# An antibody Fv against a Succinivibrio DUF1653 protein

An arginine sits one place from the C-terminus of the target, a DUF1653 domain-containing protein from Succinivibrio. The site around it includes strands, a short helical stretch and the N-terminal loop. All structures and binding outcomes here are computational estimates, and none has been measured.

Target: MTRPEPLNGEIFKHFKNNYYHIICVGHHSETEERMVVYERISKDDYLKDGSVIPVMEPCIRPLEMFMSEVDHQKYPDVEQKYRFERI

Starting Fv: VH: QVQLQQSRAELARPGASVKMSCKASGYTFTYVGMQWVKQRPGQALEWIGYIFPLNGETKNNQKFKDKATLTADKSSSTAYMQLSSLTSDDSAVYYCARYLLLHNYWGQGTTLTVSS VL: DIVLTQSPAILSVTPGDSVSLSCRASQSISNYLHWYQQRSHESPRLLITYASDRASGIPSRFSGNGSGTDFTLNINSVETEDFGMYFCQQDAQYPVTFGGGTKLEIK

A model of the two together, with the target as the first chain:
């Protein structure tokens, strides 16, 4: 089963326990590769009341890589299936 | 505290349009998506779609593509849904809800009655 | 669209009884299944996320299990405030869809 692409404004948890806010999904203007723009947010403020407070400049990553599974050979103690999971 | 205050009940005739509102407070409206859900008695709840207020992008259920139009006004922290070409099938309670799974909040609902 | 079929349509019980509510998906949705409660004249309230994770503030008598196509909401020792409608929702695929609901009513 293929999970849905991120929607703008959704919150994802990275398997290293950082929280990220989805700004948009687009494409690289030259290669057409699908890209996701996202930003790390304050975990404590989000857990408190759902406040979305960016704490670093935005990141950009290929959508395929954003949606990919954790490499459990490299991270054998991680239980999370996907590198980023919606919360 | 988070609040989603929806507009009052609407009575409309077939063929008309209505625009209902959902005023948000207690959080950063522009950074969080807002979804809309239709509830008819005796039928399953139906997801209408979602809007991201920061840039106005929407994700719509294809079933409602020509029925519902979602907009947002960032300055007033208010999401809107316009329903067009009303029929008796549009009589329902309509909810707005903050599109966050961990911090799921719903408005009180707006009842629409379409009668000839 | 993914169809969610809930059964039974109505559960009549006495407070203190334990019950199980079923939600079946027309295709695998992994664990992308969420449970809501709706009391009379109220907005829906999230109970369970990802099939088994209780939402904040939800009493421990509510629990969920399942994966793939078959999901269960359990209510251990029903209390009087638990009567109302229960429905499941999936967001594994768009559009988001809901089950038809199970009414939990007093016997």
């Amino acid at each position: 089963m293929t999970r849905p692409e991120p929607l703008n404004g959704e919150i994802f948890k990275h398997f290293k326990n950082n929280y990220y806010h989805i700004i948009c999904v687009g494409h690289h203007s030259e290669t057409e590769e699908r890209m996701v723009v996202y930003e790390r947010i304050s975990k404590d403020d989000y857990l408190k009341d759902g406040s979305v407070i960016p704490v670093m400049e935005p990141c950009i990553r290929p959508l395929e890589m954003f949606m990919s599974e954790v490499d459990h050979q490299k991270y054998p103690d991680v239980e999370q299936k996907y590198r980023f999971e919606r919360i | 505290q988070v609040q989603l205050q929806q507009s009052r009940a609407e009575l409309a005739r077939p063929g008309a349009s209505v625009k209902m509102s959902c005023k948000a407070s207690g959080y950063t409206f522009t950074y969080v998506g807002m979804q809309w859900v239709k509830q008819r008695p005796g039928q399953a709840l139906e997801w209408i779609g979602y809007i991201f207020p920061l840039n106005g992008e929407t994700k719509n259920n294809q079933k409602f593509k020509d029925k519902a139009t979602l907009t947002a006004d960032k300055s007033s922290s208010t999401a809107y849904m316009q329903l067009s070409s009303l029929t008796s099938d549009d009589s329902a309670v309509y909810y707005c809800a903050r599109y966050l799974l961990l911090h799921n909040y719903w408005g009180q609902g707006t009842t629409l009655t379409v009668s000839s | 669209d993914i169809v969610l079929t809930q059964s039974p349509a109505i559960l009549s019980v006495t407070p203190g009884d334990s019950v199980s509510l079923s939600c079946r998906a027309s295709q695998s949705i992994s664990n992308y299944l969420h449970w809501y409660q709706q009391r009379s004249h109220e907005s829906p309230r999230l109970l369970i996320t990802y099939a088994s994770d209780r939402a904040s503030g939800i009493p421990s008598r509510f629990s969920g299990n399942g994966s793939g196509t078959d999901f269960t909401l359990n209510i251990n020792s029903v209390e009087t405030e638990d009567f109302g409608m229960y429905f499941c929702q999936q967001d594994a695929q768009y559009p988001v869809t809901f089950g038809g609901g199970t009414k939990l009513e007093i016997k």

Numbering is sequential along each chain. Binder residues are marked heavy or light, and each step modifies the baseline, the best design so far.

## The CDR loops around the site

Step 1 is heavy L100->M + heavy L101->W + light Y94->F. Heavy L100 rests on target Y46, heavy L101 grazes target I87, and light Y94 lies against target P4 and L7 while hydrogen-bonding to E10. The predicted interaction is essentially unaffected, so the baseline stays. The methionine adds target G50, the tryptophan hardly engages, and the phenylalanine keeps only L7. Gains and losses may cancel.

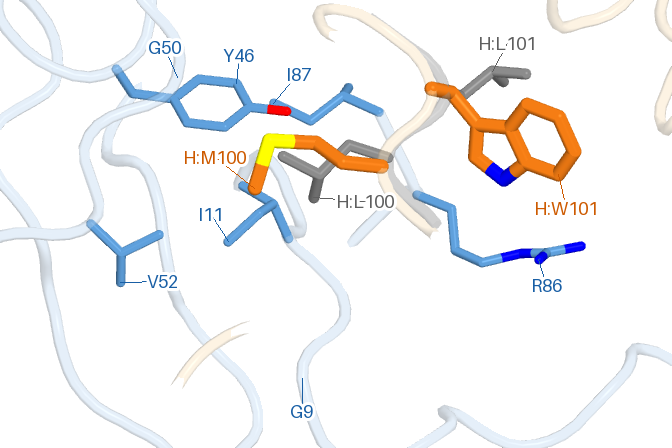
Heavy L100->M + L101->W near target Y46, G50, R86 and I87, with old side chains gray, new ones orange and target residues blue. Throughout, dashed lines are the polar contacts of just the one model drawn; a bond that most other predictions lack is treated as absent in the text.

Step 2 is heavy Y31->I + light A92->R + light Y94->T. Heavy Y31 covers target H21 and V52, with a backbone hydrogen bond to H21. Light A92 skims target M1 through P4, and light Y94 meets P4, L7 and E10. This sequence is predicted to bind more loosely. No reliable pose emerges, leaving the cause open.

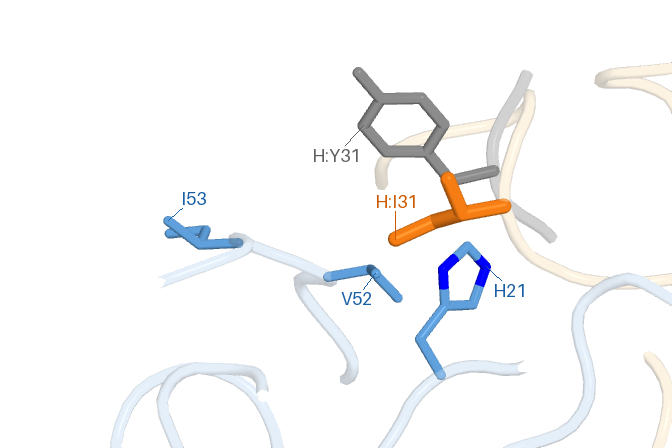
Heavy Y31->I, laid onto the baseline pose beside target H21 and V52.

Step 3, light Y50->V, replaces a tyrosine that hydrogen-bonds to the target R86 backbone. The modelled interface binds about the same, and the tyrosine stays. Valine scarcely reaches R86, but light Y32 now leans on it and heavy L101 and L102 meet target I87, which may compensate.

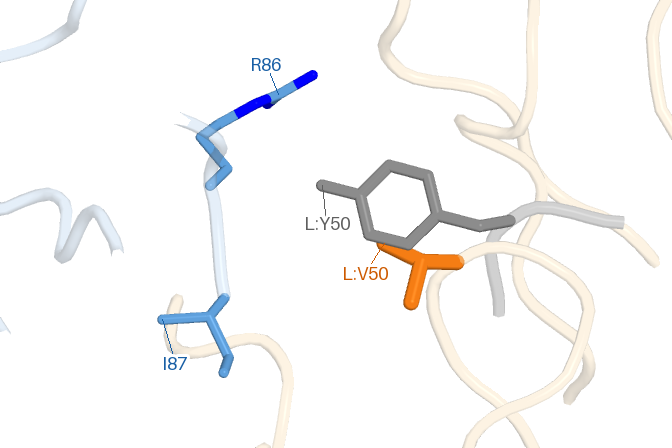
Light Y50->V beside target R86 and I87.

## Heavy CDR-H1, CDR-H2 and accompanying positions

Step 4, heavy F52->I, replaces a ring lying on target N8 and G9. The variant is predicted to perform worse than the baseline and has no dependable pose. Glycine leaves its backbone exposed, and a flat ring probably covers that better than a branched chain.

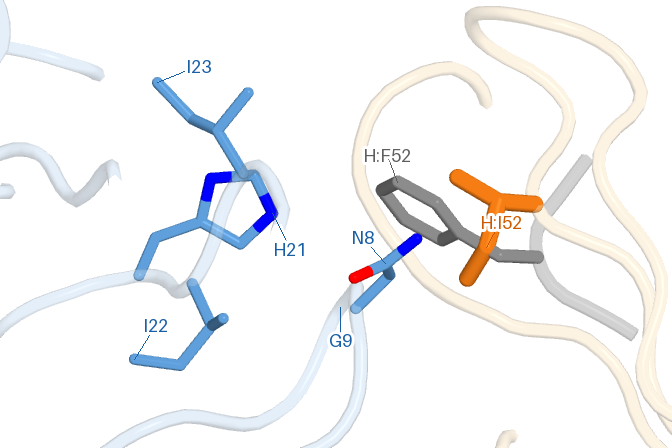
Heavy F52->I near target N8, G9 and H21.

Step 5 is heavy Y31->L + light S30->D. The tyrosine sits on target H21 and V52, and the serine just brushes target M1. By prediction, the binder may well bind far more avidly, and this becomes the baseline. Leucine preserves the packing and backbone bond, while aspartate meets M1 and forms a salt bridge with target K81. Light Y32 also gains a hydrogen bond to target E85, and heavy L101 and L102 settle on target I87. The charge pair is a plausible contributor, though neither replacement is tested alone.

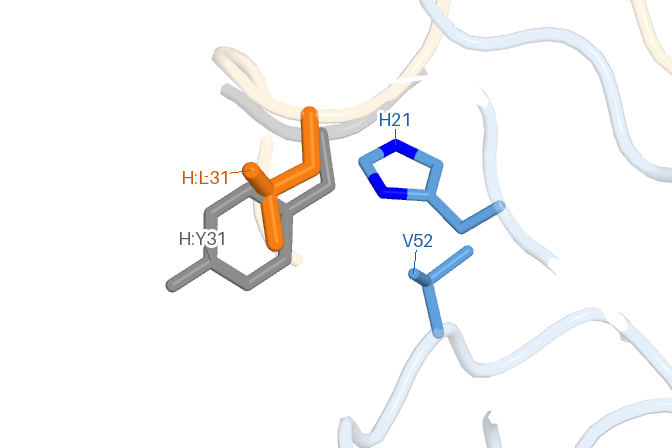
Heavy Y31->L beside target H21 and V52.

Step 6 is heavy L31->F + heavy N55->L. The leucine covers target H21 and V52, and the asparagine grazes target N8. The computed interaction suffers. Phenylalanine extends to target P54 and the new leucine barely engages, while hydrogen bonds vanish from heavy H103 to the target L47 backbone and from light Y32 to target E85. The extra bulk may shift the binder's seating.

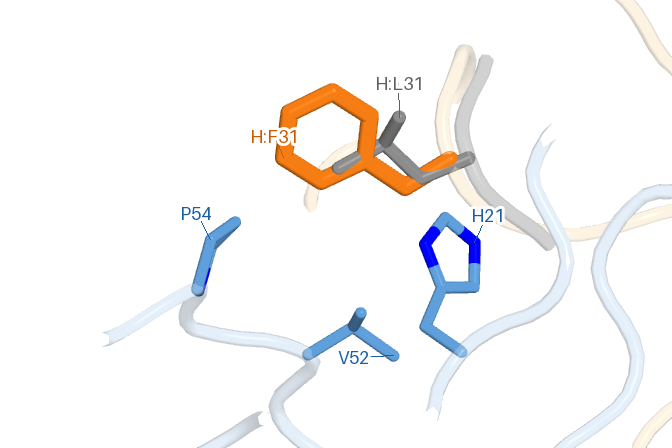
Heavy L31->F beside target H21, V52 and P54.

## CDR-H3 and the N-terminal face of the target

Step 7, heavy N104->P, changes a residue with no lasting target contact. This sequence is predicted to bind more tightly and is carried forward. Proline makes no steady contact either, but heavy L100 now reaches target G50. Its restricted backbone may steady CDR-H3.

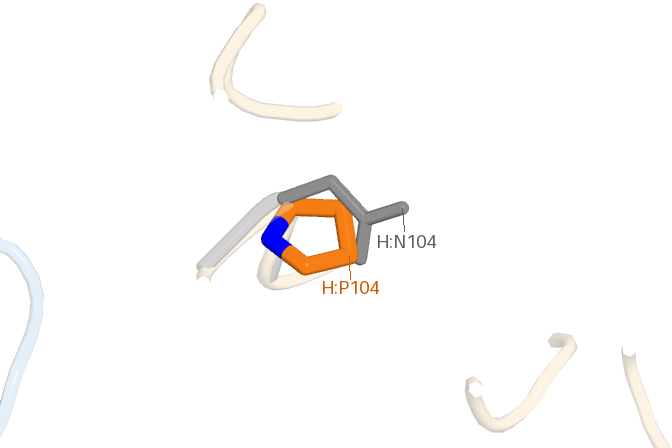
Heavy N104->P, with no target residue close enough to draw.

Step 8, heavy F52->E, replaces the ring over target N8 and G9. The modelled interface binds far worse. Glutamate keeps only N8, while heavy Y99 leaves target L7 and heavy L100 leaves target G50. As with isoleucine, losing the flat face seems costly, and an unpaired charge may add to the penalty.

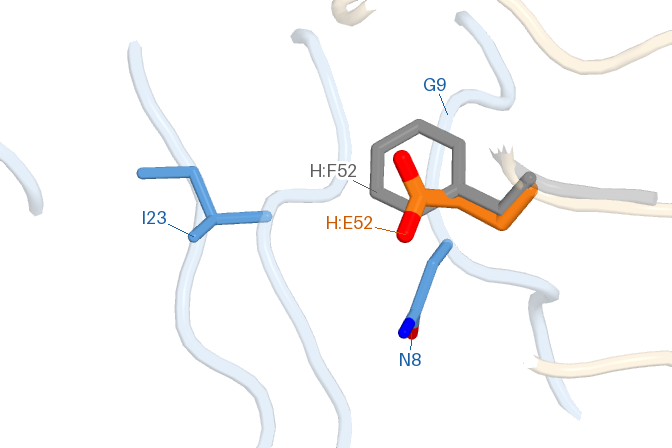
Heavy F52->E near target N8 and G9.

Step 9, light Y94->F, removes the hydroxyl bonded to target E10 from the ring on target P4 and L7. In the prediction, the variant probably performs worse than the baseline. Packing survives, so the lost hydrogen bond is the likely cost, although step 1 absorbs the same replacement in another setting.

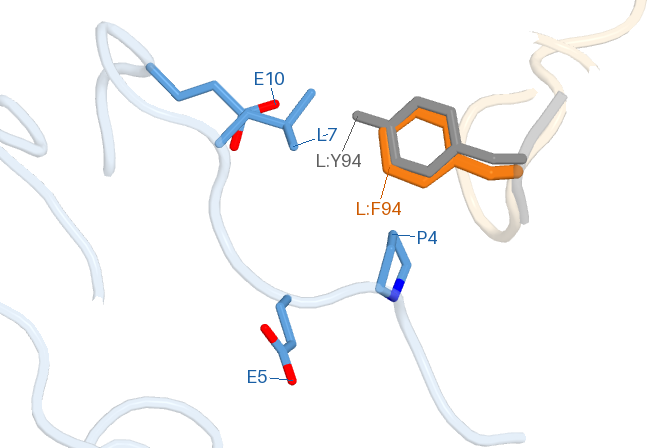
Light Y94->F beside target P4, L7 and E10.

Step 10, heavy R98->H, replaces an arginine that hydrogen-bonds to the target D49 backbone. The binder is expected to bind far less avidly, and its placement becomes uncertain. Histidine presumably lacks the reach of arginine's guanidinium group.

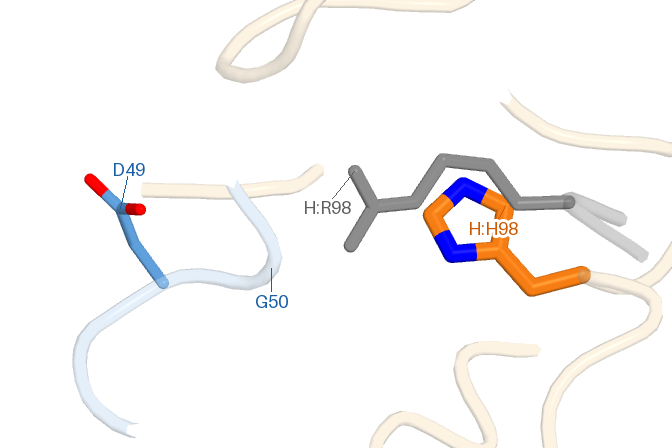
Heavy R98->H near target D49 and G50.

## Both chains across the terminal segments and loops

Step 11 is light D30->Y + light Y32->G + light Y94->F. Light D30 pairs with target K81, light Y32 bonds to target E85, both touch M1, and light Y94 bonds to target E10. The predicted interaction suffers greatly. The new tyrosine lies on K81 without a salt bridge, glycine makes no steady contact, and phenylalanine only packs. The polar losses probably add up.

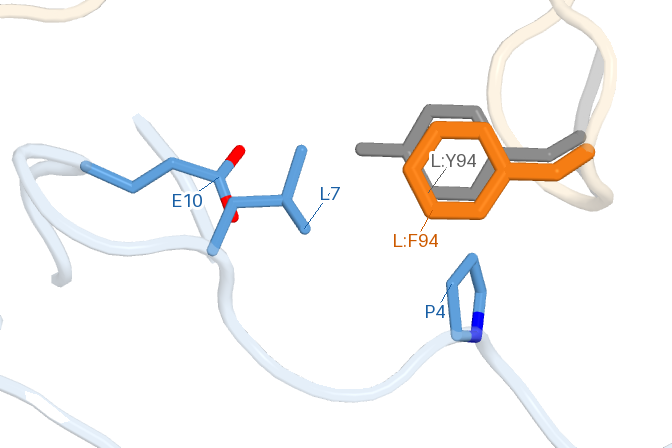
Light Y94->F beside target P4, L7 and E10.

Step 12 is heavy E57->G + heavy Y99->F + heavy L102->V. These positions respectively hydrogen-bond to target N8, touch target L7, E10 and R86, and lie on target Y46 and I87. This sequence is predicted to bind far more loosely. Glycine and valine hardly reach the target, phenylalanine retains only L7, and the salt bridge to target K81 disappears. Trimming these side chains together seems to loosen a wide area.

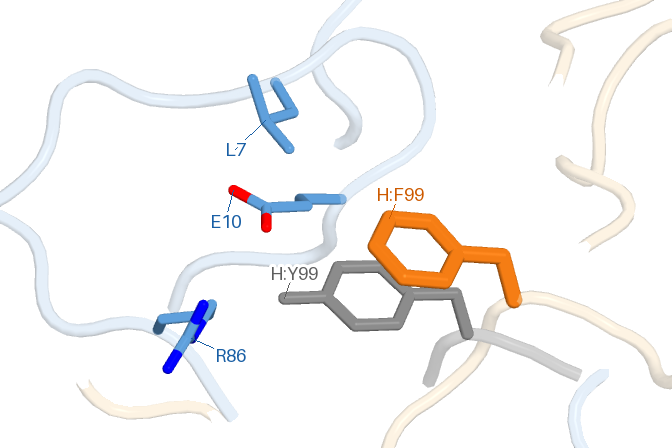
Heavy Y99->F near target L7, E10 and R86.

Step 13 is heavy L100->Y + light Y50->G. The leucine touches target Y46 and G50, and the tyrosine bonds to the target R86 backbone. The modelled interface binds far worse, with no trustworthy pose. Since methionine and valine are tolerated earlier at these respective positions, a crowding ring or an over-flexible glycine could be responsible.

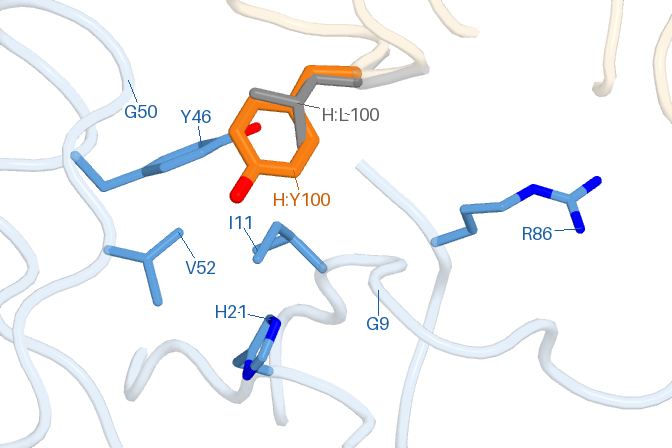
Heavy L100->Y among target I11, Y46, G50 and V52.

Step 14 is light I29->H + light Y94->S. The isoleucine skims target M1, and the tyrosine engages target P4, L7 and E10. The variant is predicted to fall below the baseline. Histidine meets M1, but light D30 and Y32 lose it, and serine has no steady contact. Serine is probably too short to stand in for the ring.

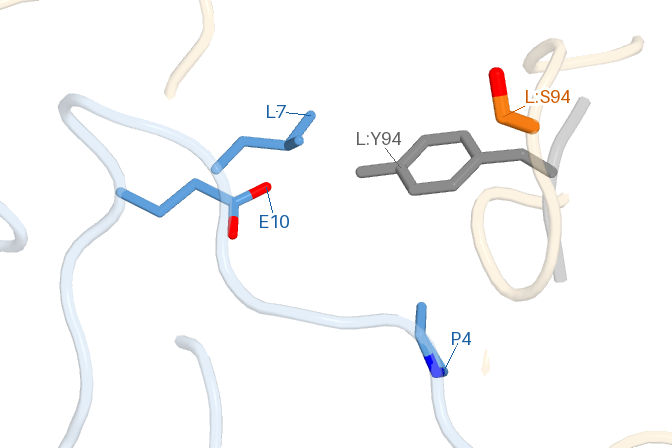
Light Y94->S near target P4, L7 and E10.

Step 15 is heavy V32->L + heavy Y50->L + heavy Y99->Q. The valine grazes target V52. Both tyrosines touch target L7, with heavy Y50 also bonding to the N8 backbone and heavy Y99 meeting E10 and R86. Predicted binding is far less avid, and no clear pose forms. Removing both rings may leave L7 poorly covered.

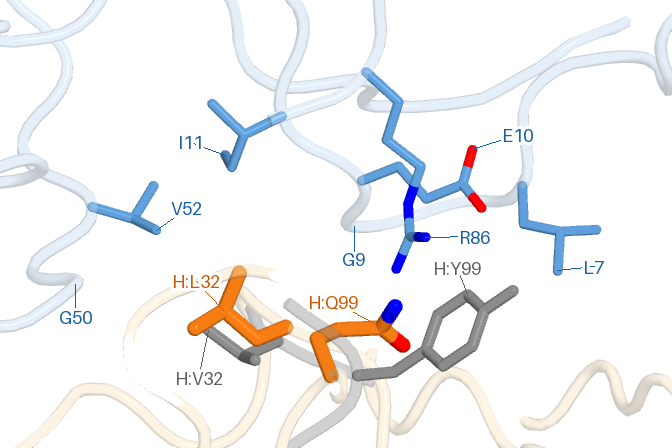
Heavy Y99->Q + V32->L, laid onto the baseline pose near target L7, E10, V52 and R86.

Step 16 is heavy L31->T + light Y94->F, changing the leucine on target H21 and V52 and the tyrosine bonded to target E10. The computed interaction suffers severely, and the pose is unresolved. The loss exceeds that of light Y94->F alone, suggesting that small, polar threonine suits the H21 and V52 patch poorly.

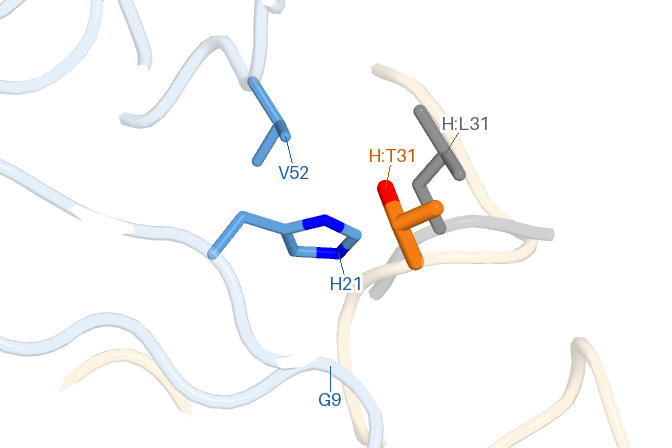
Heavy L31->T, laid onto the baseline pose beside target H21 and V52.

Step 17 is heavy R98->K + light Y32->L. The arginine bonds to the target D49 backbone, and the tyrosine touches target M1 and bonds to E85. This sequence is predicted to bind far more loosely. Lysine only grazes target G50, leucine lies on target M1 and R3, and light D91 loses its salt bridge to target R86. Preserving charge and greasy contact apparently cannot make up for the lost bonds.

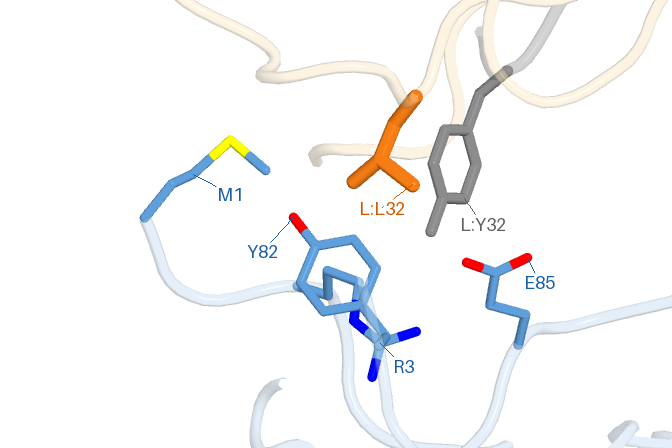
Light Y32->L near target M1, R3 and E85.

Step 18 is heavy M34->I + heavy L54->G + heavy E57->D. Only the glutamate has a steady contact, a hydrogen bond to target N8. The modelled interface binds better, and these replacements are kept. Aspartate preserves the bond, and the other positions stay out of contact. Heavy L102 gains a backbone-to-backbone hydrogen bond with target I87, while heavy L100 leaves target G50. The loops may settle differently, but the contacts single out no replacement.

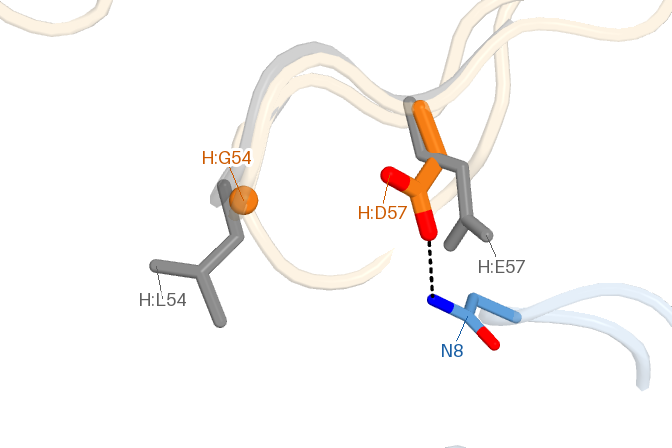
Heavy E57->D + L54->G near target N8.

## The whole interface

The best design carries heavy Y31->L + M34->I + L54->G + E57->D + N104->P, together with light S30->D. Its modelled interface is confident, and it is predicted to bind far better than the start.

Final Fv: VH: QVQLQQSRAELARPGASVKMSCKASGYTFTLVGIQWVKQRPGQALEWIGYIFPGNGDTKNNQKFKDKATLTADKSSSTAYMQLSSLTSDDSAVYYCARYLLLHPYWGQGTTLTVSS VL: DIVLTQSPAILSVTPGDSVSLSCRASQSIDNYLHWYQQRSHESPRLLITYASDRASGIPSRFSGNGSGTDFTLNINSVETEDFGMYFCQQDAQYPVTFGGGTKLEIK

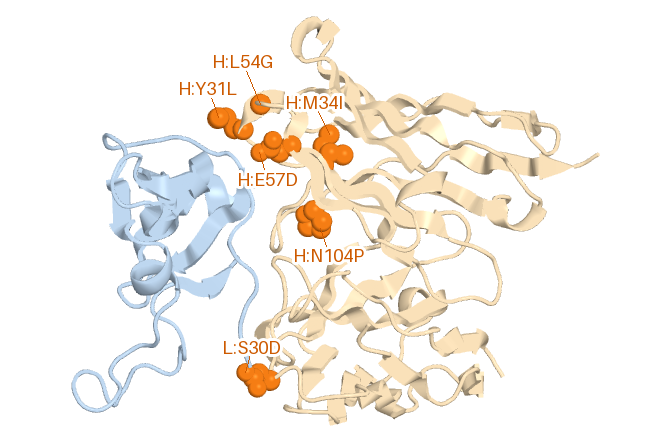
The final complex, with the target pale blue, the binder pale orange and changed side chains as orange spheres.

The predictions favor aromatic cover over the target's N-terminal stretch: phenylalanine at heavy 52 on N8 and G9, and tyrosines at heavy 50, heavy 99 and light 94 around L7 and E10. They favor leucines at heavy 31, against target H21 and V52, and at heavy 100 to 102, against target Y46, R86 and I87.

The preferred polar partners are aspartates at light 30 and 91 for target K81 and R86, tyrosine at light 32 for E85, and an acid at heavy 57 for N8. Heavy R98 and H103 bond to the target backbone between Y46 and D49, with proline favored just behind them at heavy 104.

The clearest things to avoid are isoleucine or glutamate at heavy 52 and histidine at heavy 98. On evidence mostly from combined replacements, the predictions also disfavor beta-branched residues at heavy 31 and shrinking the tyrosines at light 32 and 94 or removing their hydroxyls.